Mutations in a nanobody against the chaperone NapD

The target is the chaperone NapD from Geobacteraceae: MPISGIVVSCRPDEAGGVAEKLAVYQGIEVHGVLADGKIVAVIEADTIDAEVDLVKGLQQMEGVISVQLAYHNFEDAAPEGAHPAGF

The starting binder is a nanobody, numbered sequentially along its chain: EVQLVESGGGLVKPGGSLRLSCAASGFAMPWASLAWFRQAPGKEREFVSAIFHNGSTKYADSVKGRFTISRDNAKNSLYLQMNSLRAEDTAVYYCAADLRIGATSTREESYSYWGQGTLVTVSS

Co-folded model of the target and the binder:
Amino acid sequence: MPISGIVVSCRPDEAGGVAEKLAVYQGIEVHGVLADGKIVAVIEADTIDAEVDLVKGLQQMEGVISVQLAYHNFEDAAPEGAHPAGF
Amino acid sequence: EVQLVESGGGLVKPGGSLRLSCAASGFAMPWASLAWFRQAPGKEREFVSAIFHNGSTKYADSVKGRFTISRDNAKNSLYLQMNSLRAEDTAVYYCAADLRIGATSTREESYSYWGQGTLVTVSS
């Protein structure tokens, strides 16, 4: 089951509210809301396709400027080269 | 806190149309699995329609081709357009949300959050 770190960049005055709306879901852990409007979270989705759909939906939310996806676990064979450890 | 508030119910003649709305707050609407259920007097609550996080939809056989579910993520709202209404559509309609990441179940038990309902009466 893929587990991914994400960084959600928001307008600073909206980041707290966005984080609260994410935290009510089963399958997300919000780890921090930074002063510059960045939300650090971990999501667990059943497939890579489901993860992509969730990121697309998050990009549509009011107050969200961008979503940066960090990928620290693979379900398949390890990729060649360096692999980030997540957040 | 999560809230769901239905509106748009009323009295309508057979063959008529109504549009139900559900105002949602407290959750990331694009991630939610959202549904309409209905309960006629003296009957068990039944599934009507759902829209999932990926935009796919499902309908009960009894409403296919007459009802259309949609949502507007910017307005945090869920809709049910009901056309060609029949007497058997008379019921209290409920908006419901399933906040499990990636959920696609349409079982009533999967929905943890419910509105108070809006009454639709189809009568001559």

Every structure and binding outcome here is a prediction from modeled complexes, not a measurement.

1. Q: In CDR2 of the starting binder, our first baseline, His53 rests against Leu54 in a target helix. Could mutating histidine 53 to tyrosine give the binder a tighter hold on the target? A: No, the predicted hold is looser, and the baseline stays. The variant has no reliable placement on the target, so its new contacts are unknown. The larger ring may be hard to accommodate in the interface as it stands.

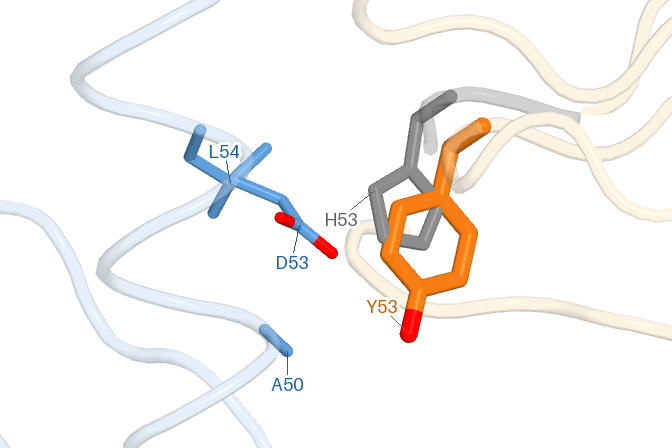
Binder histidine 53 to tyrosine, with the old side chain in gray, the new one in orange, and target Ala50, Asp53 and Leu54 in blue. Only one of the repeated predictions is pictured each time, with dashes for its possible hydrogen bonds; the text counts only contacts that most of the models share.

2. Q: Binder Ala32, in CDR1, touches Tyr25 in a target loop and hydrogen bonds to it through the backbone. What happens to binding in the alanine 32 to valine variant? A: It likely stays put, so we keep alanine. Val32 still touches target Tyr25, but without the hydrogen bond. Binder Trp31 gains contact with target Gly57, and binder His53 with target Asp49 and Ala50. Meanwhile, binder Val2 leaves target Val24, and binder Ala28 loses its packing and backbone hydrogen bond with target Lys21. The gains and losses seem to cancel.

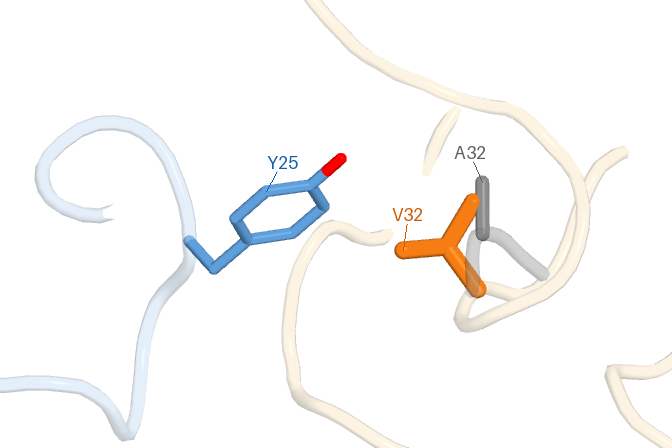
Binder alanine 32 to valine beside target Tyr25, with the old binder superimposed on the new pose.

3. Q: Binder Gly26, in CDR1, only grazes target Glu20, Lys21 and Val24. Is the glycine 26 to leucine variant a stronger or weaker binder than the baseline? A: Weaker, by prediction, and glycine stays. No trustworthy complex emerges. Glycine allows backbone shapes that other residues resist, and the loop may need that freedom.

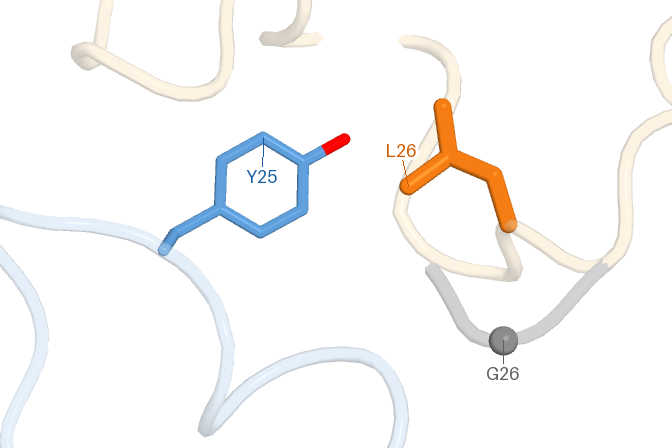
Binder glycine 26 to leucine near target Tyr25, with the variant superimposed on the baseline's pose.

4. Q: In CDR3, binder Leu99 lies against target Val24 and Tyr25, and its backbone hydrogen bonds to that of target Gln26. What is the net effect on binding of mutating leucine 99 to serine? A: A predicted net loss, leaving the baseline unchanged. The variant's position on the target is uncertain. Small, polar serine probably cannot cover the nonpolar surface that leucine covers.

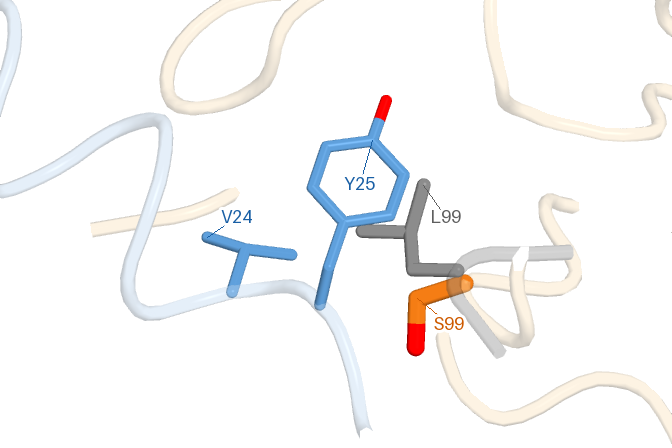
Binder leucine 99 to serine, with target Val24 and Tyr25.

5. Q: Binder Phe27, in CDR1, leans on target Tyr25. Could mutating phenylalanine 27 to methionine tighten the binder's hold? A: No, a looser hold is expected, and we keep phenylalanine. The modeling gives no dependable arrangement of the two proteins. Methionine is also nonpolar, but its flexible chain may be a poorer partner for the tyrosine than a flat, rigid ring.

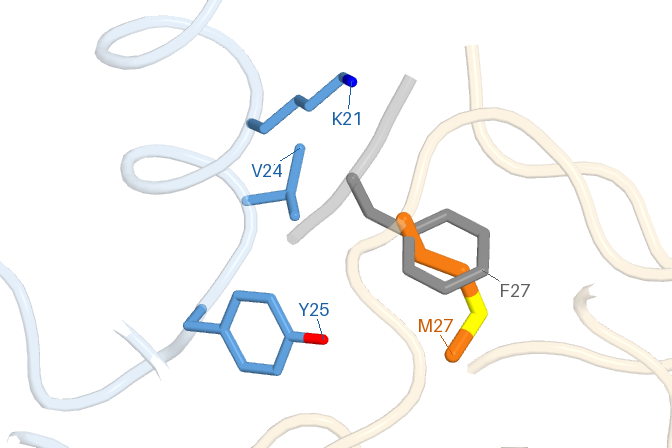
Binder phenylalanine 27 to methionine, with target Lys21, Val24 and Tyr25.

6. Q: Binder Ile101, in CDR3, contacts target Tyr25, Gly27 and Leu54 and shares a backbone hydrogen bond with target Gln26. What happens to binding in the isoleucine 101 to tryptophan variant? A: It is predicted to go down, so isoleucine remains. The variant cannot be placed with confidence. Isoleucine sits where a target loop meets a helix, a space that may be too tight for tryptophan's double ring.

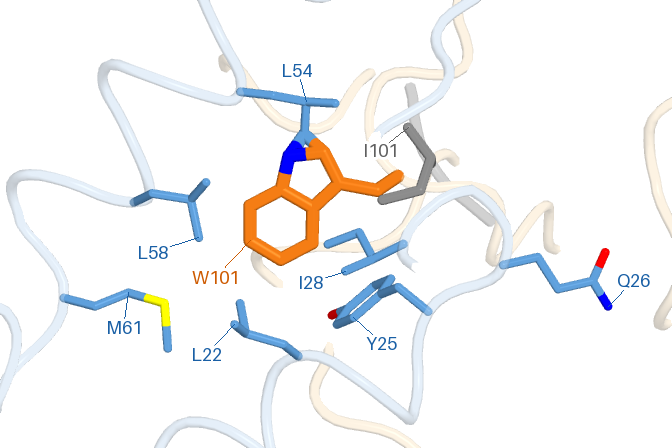
Binder isoleucine 101 to tryptophan, with target residues including Tyr25, Gln26, Ile28 and Leu54.

7. Q: Return to binder Leu99, whose side chain meets target Val24 and Tyr25. Is the leucine 99 to isoleucine variant a stronger or weaker binder than the baseline? A: It is computed to be weaker and is set aside. There is no reliable complex to inspect. The two residues match in size and are both nonpolar, which suggests that shape matters: isoleucine branches right next to the backbone, leucine one carbon farther out.

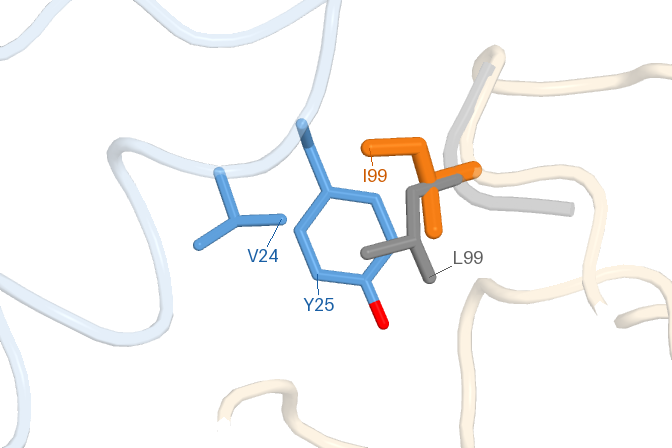
Binder leucine 99 to isoleucine, with target Val24 and Tyr25.

8. Q: Binder Asn54, in CDR2, touches Asp53 on a target helix. What is the net effect on binding when the baseline takes the mutation asparagine 54 to histidine? A: A net loss in modeled binding, so asparagine stays. The new contacts are too uncertain to read. A compact amide may fit beside the aspartate more easily than a ring does.

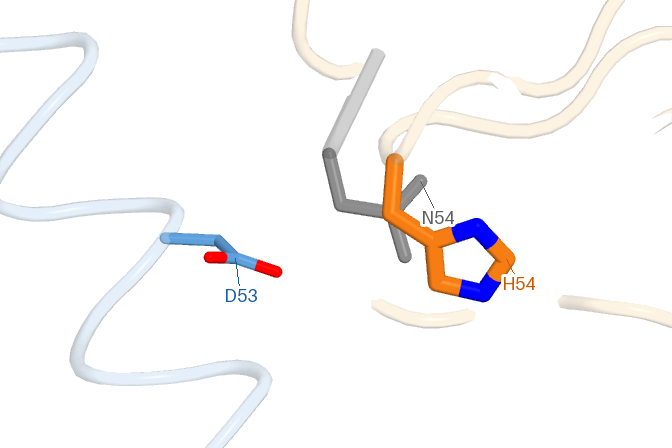
Binder asparagine 54 to histidine, with target Asp53.

9. Q: Binder Pro30, in CDR1, sits against target Gly57 and Met61. Could mutating proline 30 to leucine give a tighter hold on the target? A: No, the prediction is a looser hold, and proline is retained. No convincing bound arrangement appears. Proline's compact ring restrains the backbone and can lie close to a glycine, and leucine probably does neither as well.

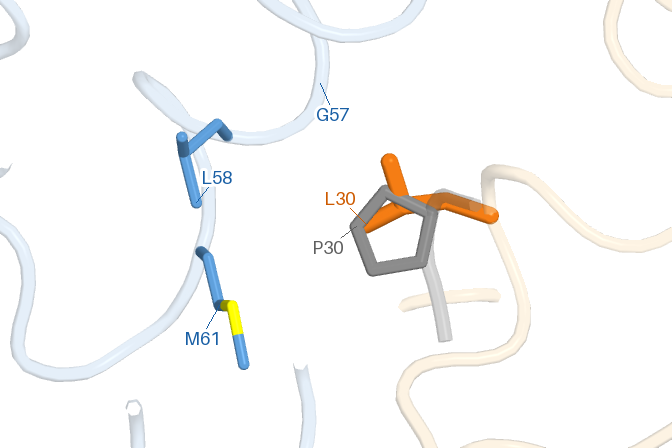
Binder proline 30 to leucine, with target Gly57, Leu58 and Met61.

10. Q: Binder Ile101 bridges the target's loop, at Tyr25 and Gly27, and its helix, at Leu54. What happens to binding in the isoleucine 101 to serine variant? A: It is expected to fall, and the baseline stands. Where this variant sits is unresolved. Serine removes most of the nonpolar side chain, plausibly leaving a gap and a hydroxyl in greasy surroundings.

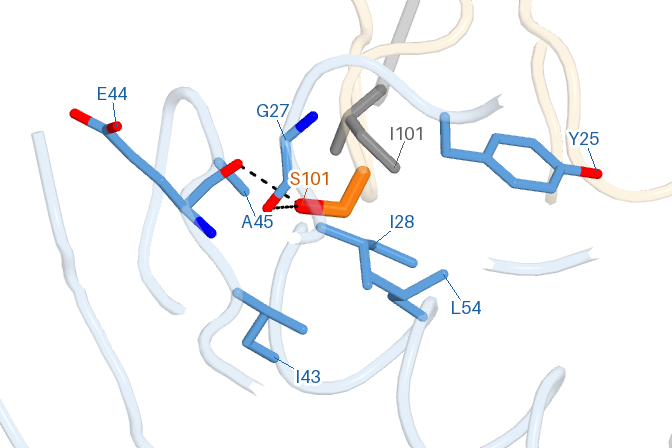
Binder isoleucine 101 to serine, with target residues including Tyr25, Gly27, Ile28 and Leu54.

11. Q: Binder Trp31, in CDR1, reaches among target Leu22, Tyr25, Ile28, Leu54 and Leu58, and hydrogen bonds to the backbone of that Leu54. Is the tryptophan 31 to tyrosine variant stronger or weaker than the baseline? A: Weaker in predicted binding, so it is not adopted. Its modeled placement is unreliable. Tyrosine keeps a rigid ring and adds a hydroxyl at the tip, which may suit this largely nonpolar pocket poorly.

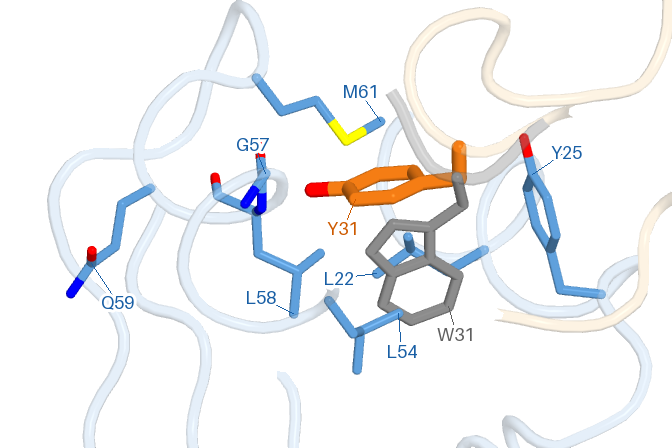
Binder tryptophan 31 to tyrosine, with target residues including Leu22, Tyr25, Leu54 and Leu58.

12. Q: Consider binder Leu99 again, against target Val24 and Tyr25. What is the net effect on binding of mutating leucine 99 to valine? A: A computed net loss, and leucine stays. The model offers no dependable contacts. Valine is shorter and branches early, as isoleucine does. Taken with the serine and isoleucine variants, this suggests that the site needs both leucine's reach and its shape.

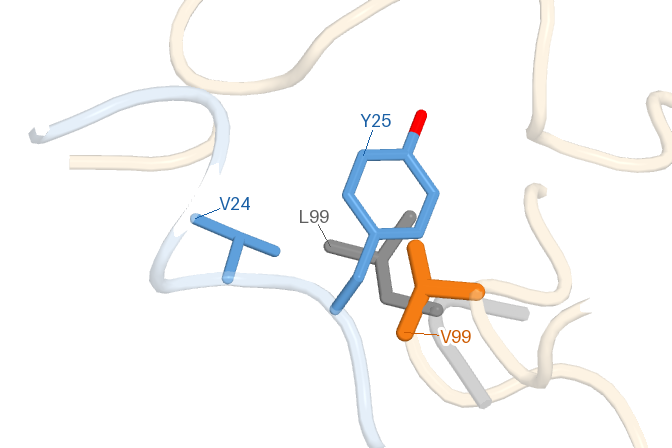
Binder leucine 99 to valine, with target Val24 and Tyr25.

13. Q: Binder Gly26 makes only glancing contact with target Glu20, Lys21 and Val24. Could mutating glycine 26 to alanine tighten the hold? A: No, the modeled hold is looser, and we keep glycine. The complex is poorly defined. Since even a methyl group is unfavorable, as leucine is, backbone shape seems a likelier cause than a collision with the target.

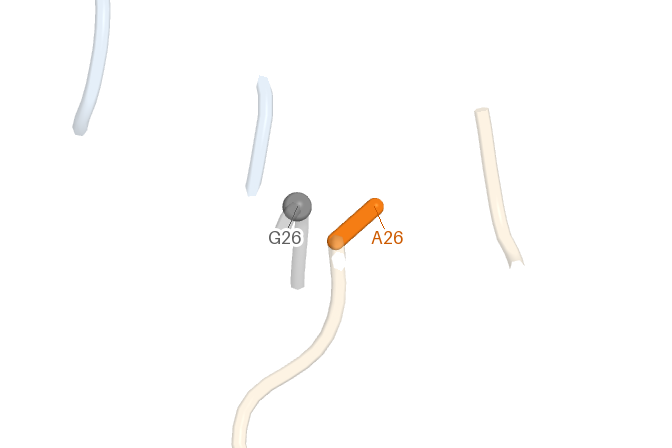
Binder glycine 26 to alanine, with no target residue near enough to be drawn.

14. Q: Binder Arg100, in CDR3, lies along Gln26 in the target's loop. What happens to binding in the arginine 100 to glutamine variant? A: The prediction is that it drops, so arginine remains. No credible placement is found. Glutamine is shorter and uncharged, and either difference could matter, but the contacts do not tell us which.

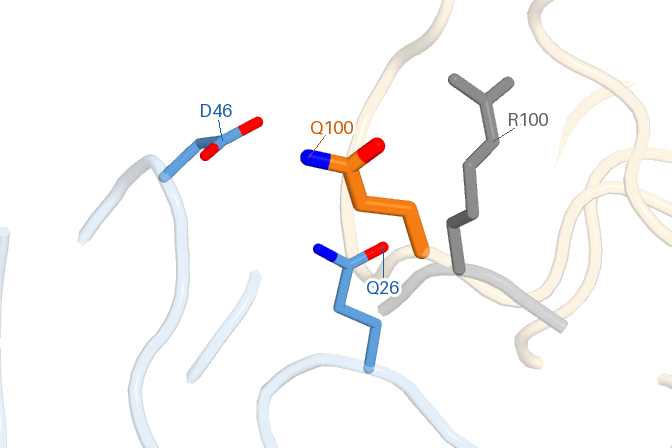
Binder arginine 100 to glutamine, with target Gln26 and Asp46.

15. Q: Binder Ile101 nestles against target Tyr25, Gly27 and Leu54. Is the isoleucine 101 to valine variant a stronger or weaker binder than the baseline? A: It is predicted to be weaker, and the starting design is still our baseline. The bound geometry is uncertain, although valine is only one carbon smaller. With tryptophan and serine also unfavorable, the site appears to need a close match in nonpolar volume.

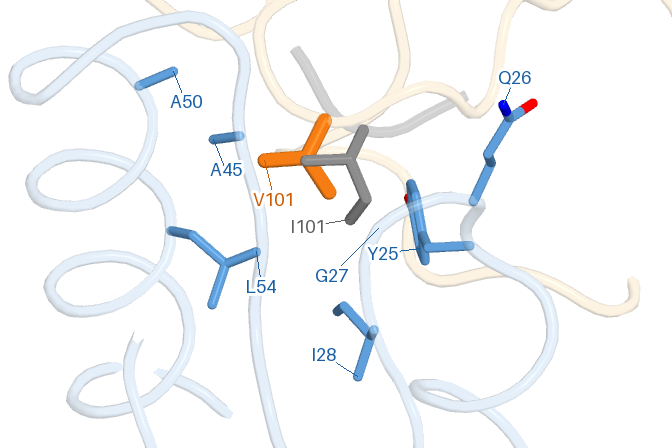
Binder isoleucine 101 to valine, with target residues including Tyr25, Gly27, Ala45 and Leu54.

16. Q: Binder Trp31 occupies the pocket formed by target Leu22, Tyr25, Ile28, Leu54 and Leu58, with a hydrogen bond to the target backbone. What is the net effect on binding of mutating tryptophan 31 to isoleucine? A: A large predicted net gain, and this variant becomes the baseline. Ile31 keeps target Tyr25, Leu54 and Leu58 and adds Gly57, while giving up Leu22, Ile28 and the hydrogen bond. Binder Pro30 now reaches target Gln60, and binder His53 leaves target Leu54. A compact, wholly nonpolar side chain may let the loop seat better than either aromatic residue does. Notice that a deeper reach and a hydrogen bond need not mean a better fit.

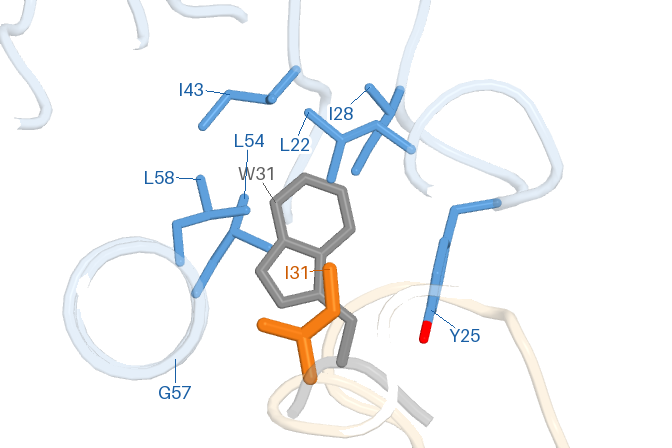
Binder tryptophan 31 to isoleucine, with target residues including Tyr25, Leu54, Gly57 and Leu58.

17. Q: In the baseline carrying Ile31, binder His53 touches target Asp53. Could mutating histidine 53 to tyrosine give this binder a tighter hold? A: Yes, a tighter hold is predicted, and the mutation joins the baseline. Tyr53 keeps contact with target Asp53 and extends to target Ala50, so the larger ring probably helps by covering more of the helix. The same mutation is unfavorable alongside binder Trp31, which suggests that position 31 affects how CDR2 meets the target.

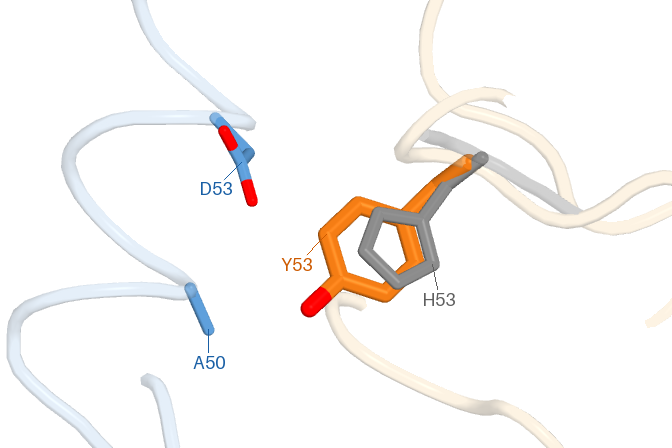
Binder histidine 53 to tyrosine, with target Ala50 and Asp53.

18. Q: Binder Met29, in CDR1, just brushes target Tyr25. What happens to binding in the methionine 29 to phenylalanine variant? A: It is predicted to go up, and Phe29 is carried forward with Ile31 and Tyr53. The new side chain also only skims target Tyr25, so the contacts do not explain the gain. The ring might steady CDR1 from within the binder.

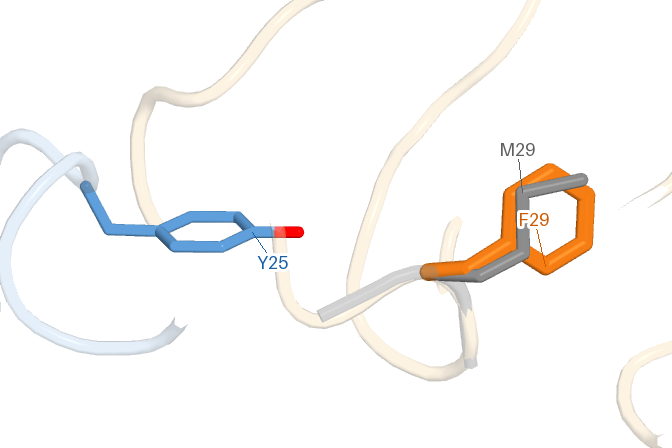
Binder methionine 29 to phenylalanine, with target Tyr25.

19. Q: Binder Pro30 now rests on target Gly57, Gln60 and Met61. Is the proline 30 to asparagine variant a stronger or weaker binder than the baseline? A: Weaker, by prediction, so proline stays. Asn30 touches target Gly57 and Met61 and hydrogen bonds to the target backbone at Gly57 and Gln60. However, binder Ala32 loses its packing against target Tyr25, and Asn73 in the binder's framework loses a hydrogen bond to target Gln60. As with leucine here, the cost may lie in giving up proline's control of the loop's shape.

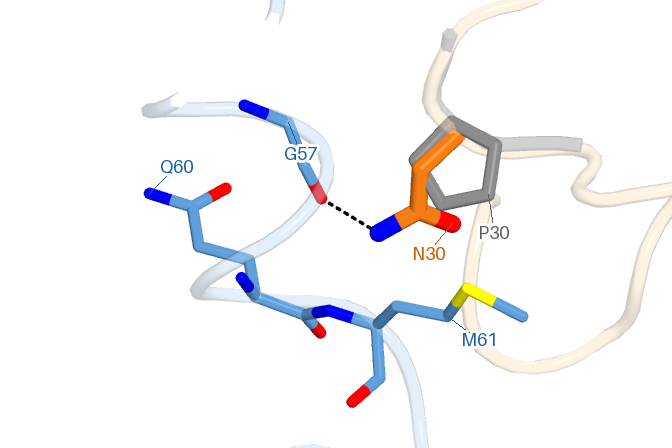
Binder proline 30 to asparagine, with target Gly57, Gln60 and Met61.

The best design is variant 18, which combines tryptophan 31 to isoleucine, histidine 53 to tyrosine and methionine 29 to phenylalanine. It is predicted to bind far better than the start, and its interface is modeled with confidence.

Its sequence is: EVQLVESGGGLVKPGGSLRLSCAASGFAFPIASLAWFRQAPGKEREFVSAIFYNGSTKYADSVKGRFTISRDNAKNSLYLQMNSLRAEDTAVYYCAADLRIGATSTREESYSYWGQGTLVTVSS

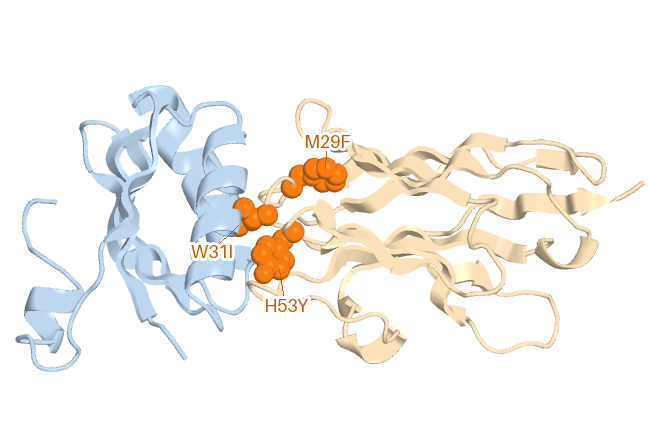
The whole final complex, with the target in pale blue, the binder in pale orange, and side chains that differ from the start as orange spheres.

So what does this target want from a binder? The predictions favor one that surrounds target Tyr25 with nonpolar residues, here Phe27, Ala28, Ile31 and Ala32 from CDR1 and Leu99 and Ile101 from CDR3. Hydrogen bonds between the two backbones accompany that packing, joining binder Ala28 to target Lys21 and binder Leu99 and Ile101 to target Gln26.

Along the target helix running through Ala50 and Gln60, the predictions favor compact, nonpolar isoleucine at binder position 31, proline at 30, asparagine at 54 and, once Ile31 is present, tyrosine at 53. Elsewhere in the binder they prefer glycine at 26, aromatic phenylalanine at 27 and 29, and arginine at 100, while valine at 32 offers no advantage over alanine.

They argue against tryptophan or tyrosine at binder position 31, an added side chain at 26, shorter or earlier-branching residues at 99, and larger or smaller ones at 101. They also disfavor trading away binder Pro30, even for new hydrogen bonds. Above all, they favor nonpolar side chains whose size and shape closely match the target's surface.